# Fitting a helical minibinder to an ester cyclase

How do you cover a greasy stretch of β-sheet without stranding the charged groups around it? That is the problem at this site on an ester cyclase from Ktedonobacterales: its hydrophobic side chains favor burial, while its acids and bases need water or polar partners.

Target: MLTEANKAVARDFYEAIKAYNEGDELALERVLAPSFVNHRPLAGQTPDIEGLKLPAFHQAFSQIHVTILDQIAEEDKVVDVTAWSLLHTGEFMGVPATGKRISYTEINVLRVVDGMVVERWGLPDEIHILQQLGIVSLQA

Starting binder: SLKEELREAFEEAREKMKEAKAKGEDPRLYFYKVMNFTFFRIFRNFKSAKEVVEIFELTHELIKKLEEVLD

The predicted pose of the binder on its target:
């Protein structure tokens, strides 16, 4: 079924980010179409494959684990609610490596065409990362 | 509606960011707060890919307006 195949491609996307972080320099190109567009890249990212290789992120975090908590596939799109677990092993935003395992949730929408991801819309709970590293404190 | 709630929340964040910037304070705190609010509102509405895409497209449009304050 096409929607089940698209769900598998979405899983491959998260595994490709992990693989790239672990040194597989072509991991992302195997899942992302050359025409790939990231709608709303994080600050400092370009809206393409190269933007997902952001050194500030991949040099700061290692041992990336992604768990899909919930998923909807409709037509050519997959919506994933994901739990990310990262080991803080390098400097991030001025904070030296703490050795802490950082967790956060992210919602992604991926458009899949011919078994490749062609578009992404992402919304990470990035405040949760910043709070765990002591960079931001939200007060009521 | 959810879209109306998001438009209001983002406009409030935009105004607070402008006030913070005028005071020499870091406006990004208010940006992060509204992103967290948006995340949880979308999470609660996670029932249809079409609805989520529509909300993401609106959210990305609204984010561009907040980024203008940061520039």
């Amino acid at each position: 079924m096409l929607t089940e195949a698209n769900k598998a491609v979405a899983r491959d996307f998260y595994e490709a980010i992990k693989a790239y972080n672990e040194g597989d320099e072509l991991a992302l190109e195997r899942v992302l179409a050359p025409s790939f567009v990231n709608h709303r890249p994080l600050a400092g990212q370009t809206p393409d494959i190269e933007g997902l290789k952001l050194p500030a992120f991949h040099q700061a975090f290692s041992q990336i684990h992604v768990t899909i908590l919930d998923q909807i596939a409709e037509e050519d799109k997959v919506v994933d609610v994901t739990a990310w677990s990262l080991l803080h092993t390098g400097e991030f935003m001025g904070v030296p490596a703490t050795g802490k395992r950082i967790s956060y949730t992210e919602i992604n929408v991926l458009r899949v065409v011919d078994g490749m991801v062609v578009e992404r819309w992402g919304l990470p709970d990035e405040i949760h990362i910043l709070q765990q590293l002591g960079i931001v404190s939200l007060q009521a | 509606s959810l879209k109306e709630e998001l438009r209001e929340a983002f406009e409030e964040a935009r105004e607070k960011m402008k006030e913070a910037k005028a005071k020499g304070e870091d406006p990004r705190l208010y940006f992060y707060k509204v992103m967290n609010f948006t995340f949880f509102r979308i999470f609660r509405n996670f029932k249809s890919a079409k609805e989520v895409v529509e909300i993401f497209e609106l959210t990305h449009e609204l984010i561009k307006k907040l980024e203008e304050v940061l520039d």

Every structure and binding outcome here is a computed prediction, not a measurement. Each variant makes substitutions in the current lead, the best binder so far.

## A49->R and I63->Q

Binder A49 makes a backbone hydrogen bond to target E74, and I63 rests against target R40. Should we expect these substitutions to leave binding intact? No, predicted binding is far worse, and both are dropped. The variant cannot be placed reliably, so its contacts offer no explanation.

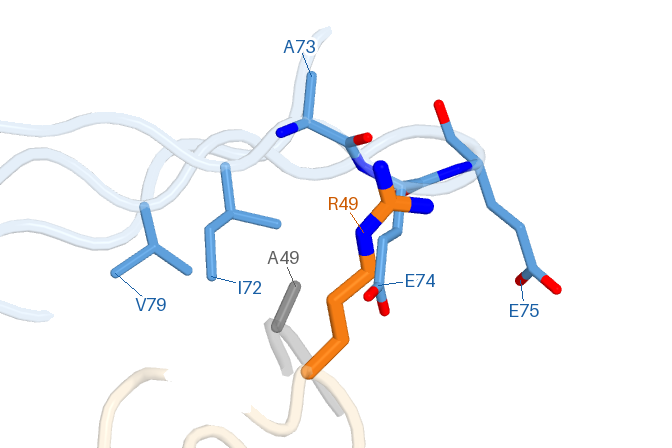
A49->R laid onto the earlier pose near target I72, E74 and V79, with the old side chain gray, the new orange and target residues blue. Each close-up shows one of several predicted models, with close polar atoms joined by dashes; some don't hold up in repeat predictions, and the text doesn't count them.

## F43->I

Binder F43 leans on target V81. Does isoleucine strengthen binding? Yes, predicted binding improves, and this becomes the current lead. I43 meets target I107, suggesting that a compact, branched side chain fits this part of the sheet better.

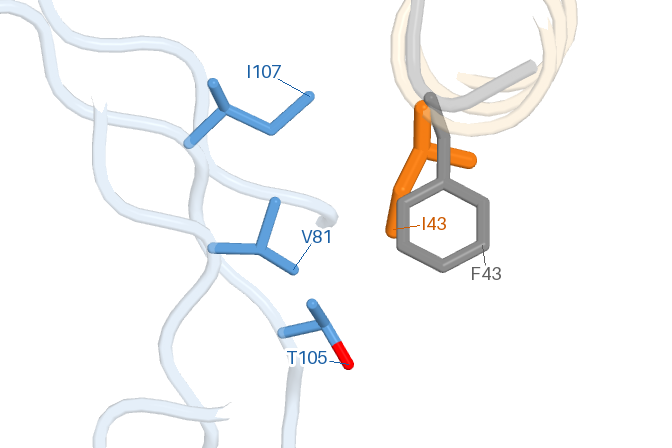
F43->I beside target V81, T105 and I107.

## A49->V

Would replacing binder A49, beside target E74, with valine be a step backward? More like standing still, the prediction says, so alanine stays. Valine touches target I72, A73, E74 and V79 but loses the backbone hydrogen bond, perhaps an even trade.

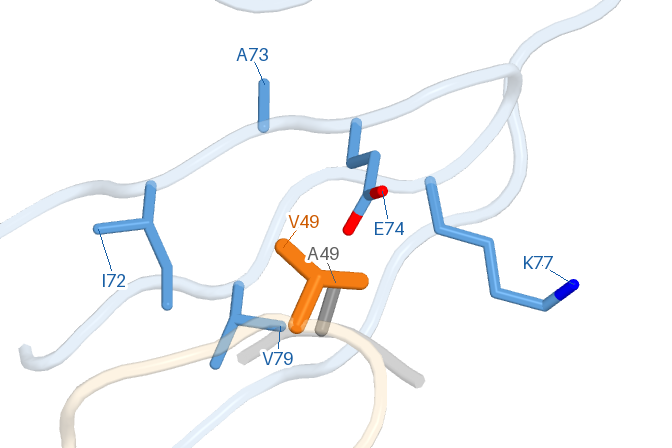
A49->V among target I72, A73, E74 and V79.

## F31->L, N36->F and T38->S

Binder N36 hydrogen-bonds to target D125 and touches I127, while F31 and T38 graze target R40 and L123, respectively. Should binding survive these substitutions unchanged? No, it is predicted to be far worse, and none is kept. No dependable pose emerges. Depriving D125 of a polar partner could be costly, but that substitution is not tested alone.

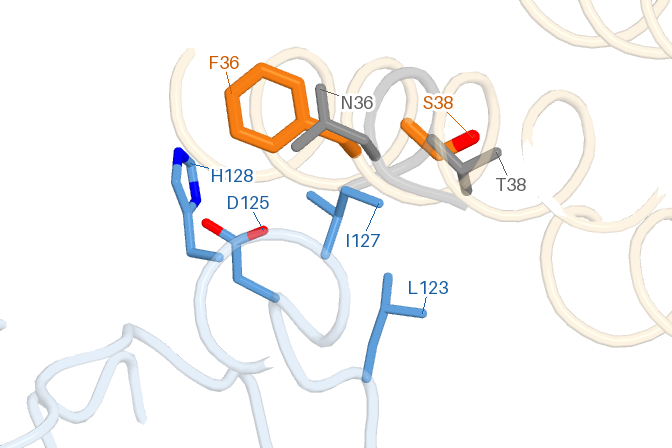
N36->F and T38->S near target L123, D125 and I127.

## K33->Q, F39->M and I63->H

Binder K33 touches target L138, F39 covers a target patch including T105, I107 and D125, and I63 meets target R40. Does this trio strengthen binding? No, modelled binding stays about the same, and the current lead stands. M39 covers similar ground, plausibly because it remains hydrophobic, while Q33 and H63 make only glancing contact.

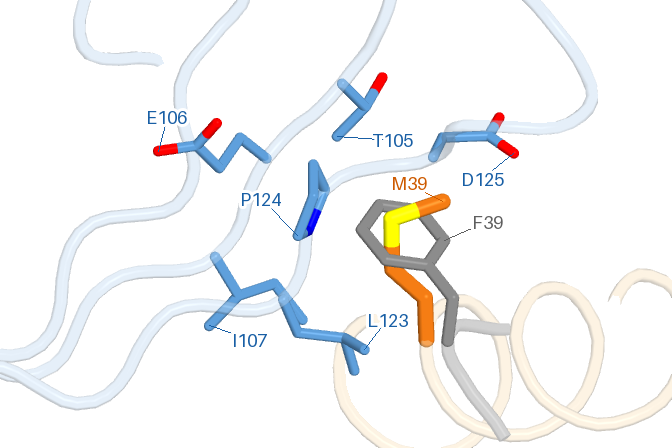
F39->M against target T105, I107, L123 and D125.

## H60->Y

Binder H60 nestles against target H39, R40 and W121. Would tyrosine be a step backward? No, it is a predicted step forward and is kept. Y60 still touches H39 and R40 and hydrogen-bonds to the backbone of target G122, while binder E57 gains a hydrogen bond to W121. Tyrosine's longer reach may help seat this helix.

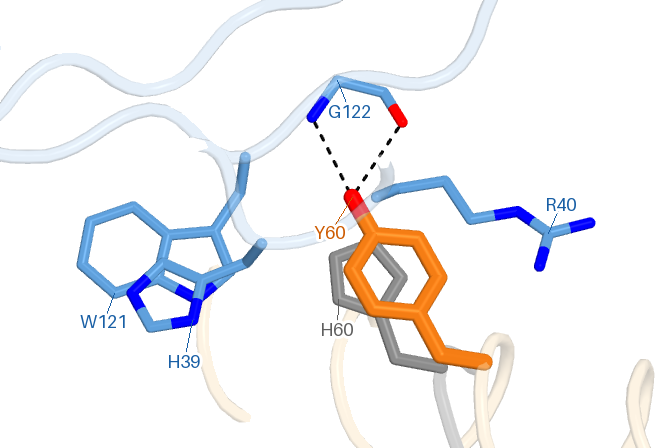
H60->Y with target H39, R40, W121 and G122.

## K33->Q

Binder K33 lies against target L138. Should we expect glutamine alone to change binding? No, predicted binding is essentially intact, and lysine stays. Q33 only brushes L138, suggesting that neither this contact nor the charge contributes much.

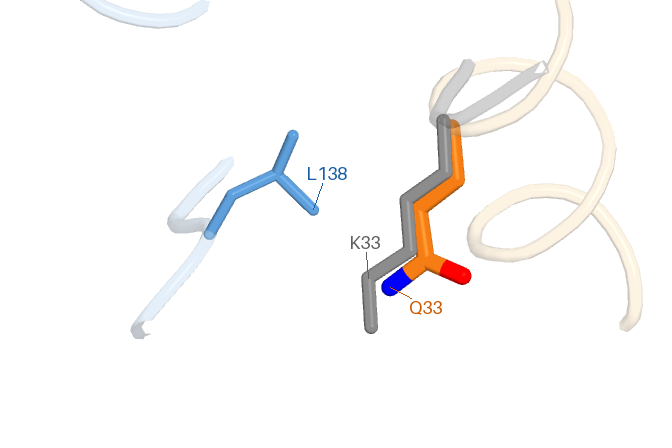
K33->Q beside target L138.

## A49->V with Y60 present

Binder A49 still makes its backbone hydrogen bond to target E74. Does valine strengthen binding now? No, the prediction is again about level, so alanine remains. Valine reaches more neighbors, including target I72 and K77, but the hydrogen bond disappears and binder V52 and V53 lose target V109, possibly cancelling the gain.

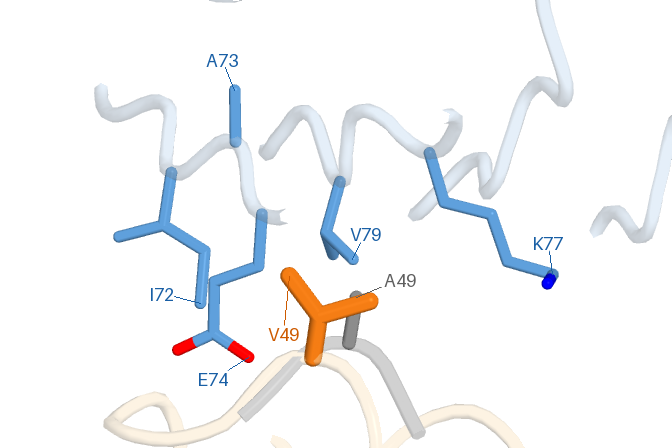
A49->V near target I72, E74, K77 and V79.

## Y32->A and F56->I

Binder Y32 contacts target I127, L130 and V136, while F56 spans target I107, V109 and W121 through L123. Would losing both rings be a setback? No, computed binding holds about steady, and the current lead stays. A32 touches target I127 and L138, and I56 only skims the sheet. New contacts elsewhere, including binder T59 against target L123, may compensate.

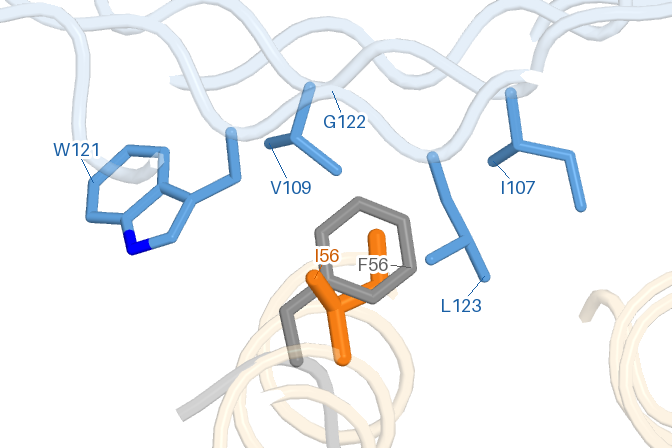
F56->I over target I107, V109, W121 and L123.

## F56->V

Binder F56 stretches across the target's sheet from I107 to W121. Should shrinking it to valine change binding? The prediction leaves it roughly intact, and the variant is not adopted. V56 retains only target W121, so the contacts do not explain why so little changes.

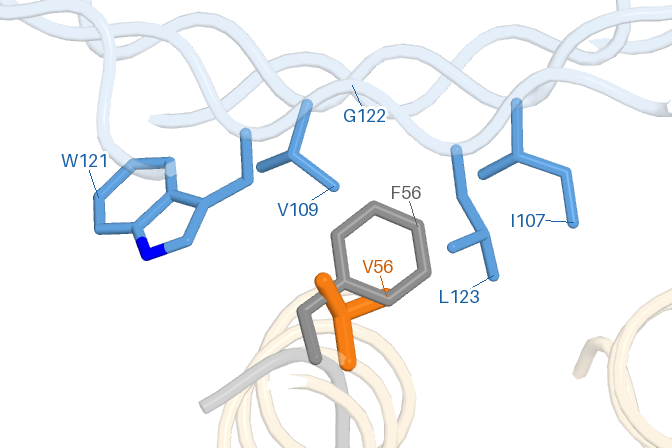
F56->V facing target I107, V109, W121 and L123.

## L29->I, F39->L and I42->V

Binder L29 grazes target S137 and L138, F39 covers the patch around target T105, and I42 touches target I107. Do these substitutions strengthen binding? Yes, in the model they do, and all are carried forward.

I29 settles against L138, L39 contacts target T105, I107, L123 and D125, and V42 keeps I107. Binder M35 also gains contact with L123. Smaller side chains may let the helix sit more snugly, though no single substitution can claim the credit.

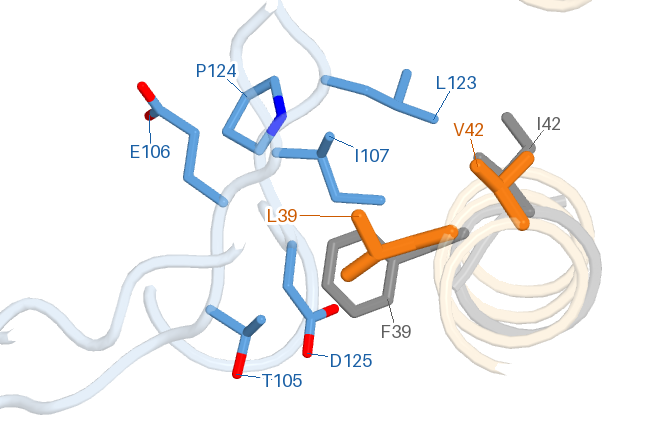
F39->L and I42->V against target T105, I107, L123 and D125.

## F46->A, F56->I and E57->I

Binder F46, in a loop, covers target I72, V79 and V81. F56 spans the sheet, and E57 hydrogen-bonds to target W121. Would this combination be a step backward? Yes, predicted binding worsens, and it is dropped. A46 scarcely reaches I72, I56 keeps target W121 and L123, and I57 loses the hydrogen bond. Uncovering the hydrophobic patch is one plausible cause.

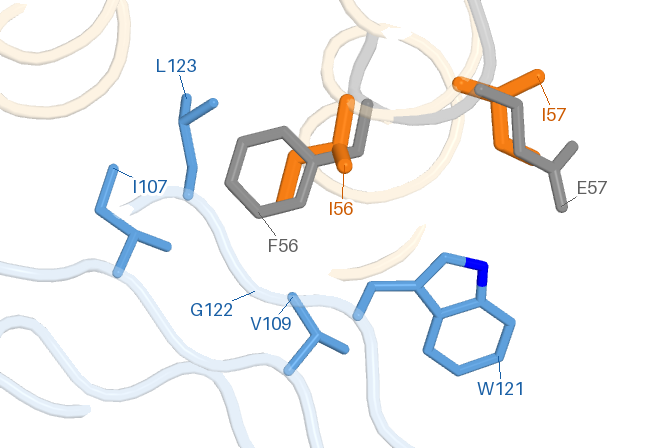
F56->I and E57->I near target V109, W121 and L123.

## F56->I

Binder F56 still reaches from target I107 to L123. Should isoleucine alone leave binding intact? Yes, predicted binding is about the same, and phenylalanine stays. I56 touches only target W121, so the ring's wider coverage seems dispensable. The preceding loss therefore probably involves F46->A, E57->I or their interplay with this substitution.

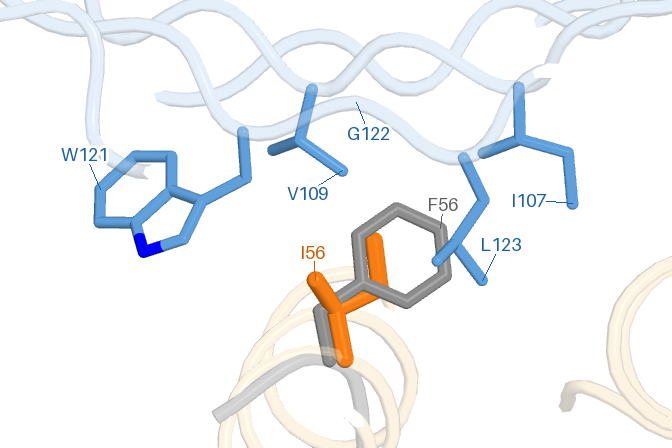
F56->I beside target I107, W121, G122 and L123.

## K3->L and M35->Q

Binder K3, in the first helix, has no lasting target contact, while M35 rests on target L123. Does this pair strengthen binding? Yes, modelled binding improves, and both join the current lead.

L3 remains off the interface, and Q35 lightly touches target R40, L123 and E126. Binder Y32 gains contact with E126, while binder E67 loses its salt bridge to R40. Glutamine may suit this charged rim, but the contacts give no clear explanation, and either substitution could be responsible.

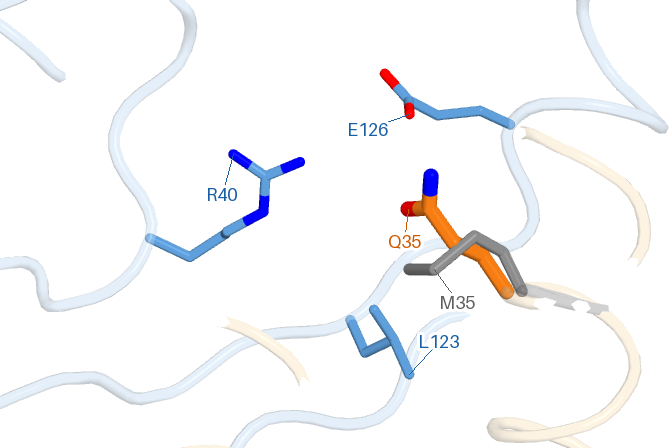
M35->Q among target R40, L123 and E126.

## Y60->H

Binder Y60 touches target H39 and R40 and hydrogen-bonds to the backbone of G122. Would restoring histidine be a step backward? Yes, predicted binding weakens, so tyrosine stays. H60 also bonds to G122 here, so that bond alone cannot explain tyrosine's advantage. Binder E57 loses its bond to target W121 and V53 loses target V109, hinting that tyrosine positions the helix better.

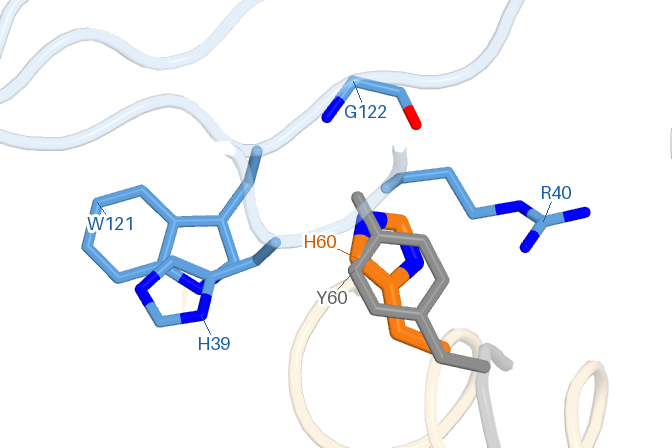
Y60->H with target H39, R40, W121 and G122.

## E57->Q

Binder E57 hydrogen-bonds to target W121. Should we expect its neutral counterpart to change binding? No, predicted binding is largely intact, and glutamate stays. Q57 merely brushes W121, suggesting that this bond matters little by itself.

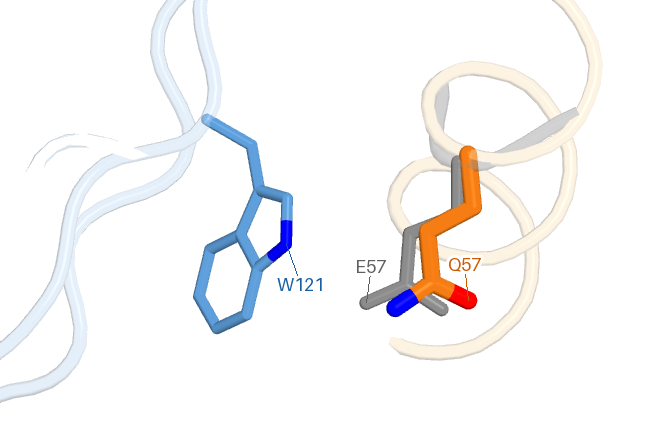
E57->Q beside target W121.

## What this target wants

The best design carries K3->L, L29->I, M35->Q, F39->L, I42->V, F43->I and H60->Y. It is predicted to bind far better than the start, with a confidently modelled interface.

Final binder: SLLEELREAFEEAREKMKEAKAKGEDPRIYFYKVQNFTLFRVIRNFKSAKEVVEIFELTYELIKKLEEVLD

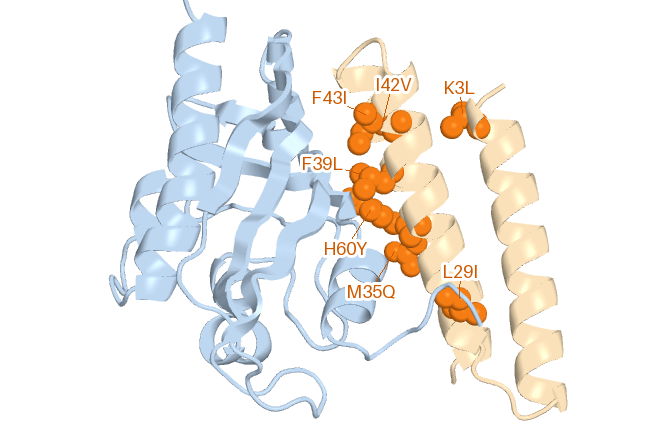
The final complex, with the target pale blue, the binder pale orange and side chains that differ from the start as orange spheres.

The predictions favor compact aliphatic side chains at binder positions 39, 42 and 43, around target I107, although only I43 is tested alone. They also favor tyrosine over histidine at binder position 60, beside target H39 and R40, a preference seen in both directions.

Less direct evidence supports keeping the binder's large hydrophobic F46 over target I72, V79 and V81, its polar N36 beside target D125, and a small residue at position 49 near target E74. Binder position 56 accepts smaller hydrophobic residues despite phenylalanine's broad reach, and positions 33 and 57 tolerate glutamine.

The substitutions to avoid are arginine at binder position 49, phenylalanine at 36 and alanine at 46, with the caveat that each fares poorly in a combination and none is tested alone.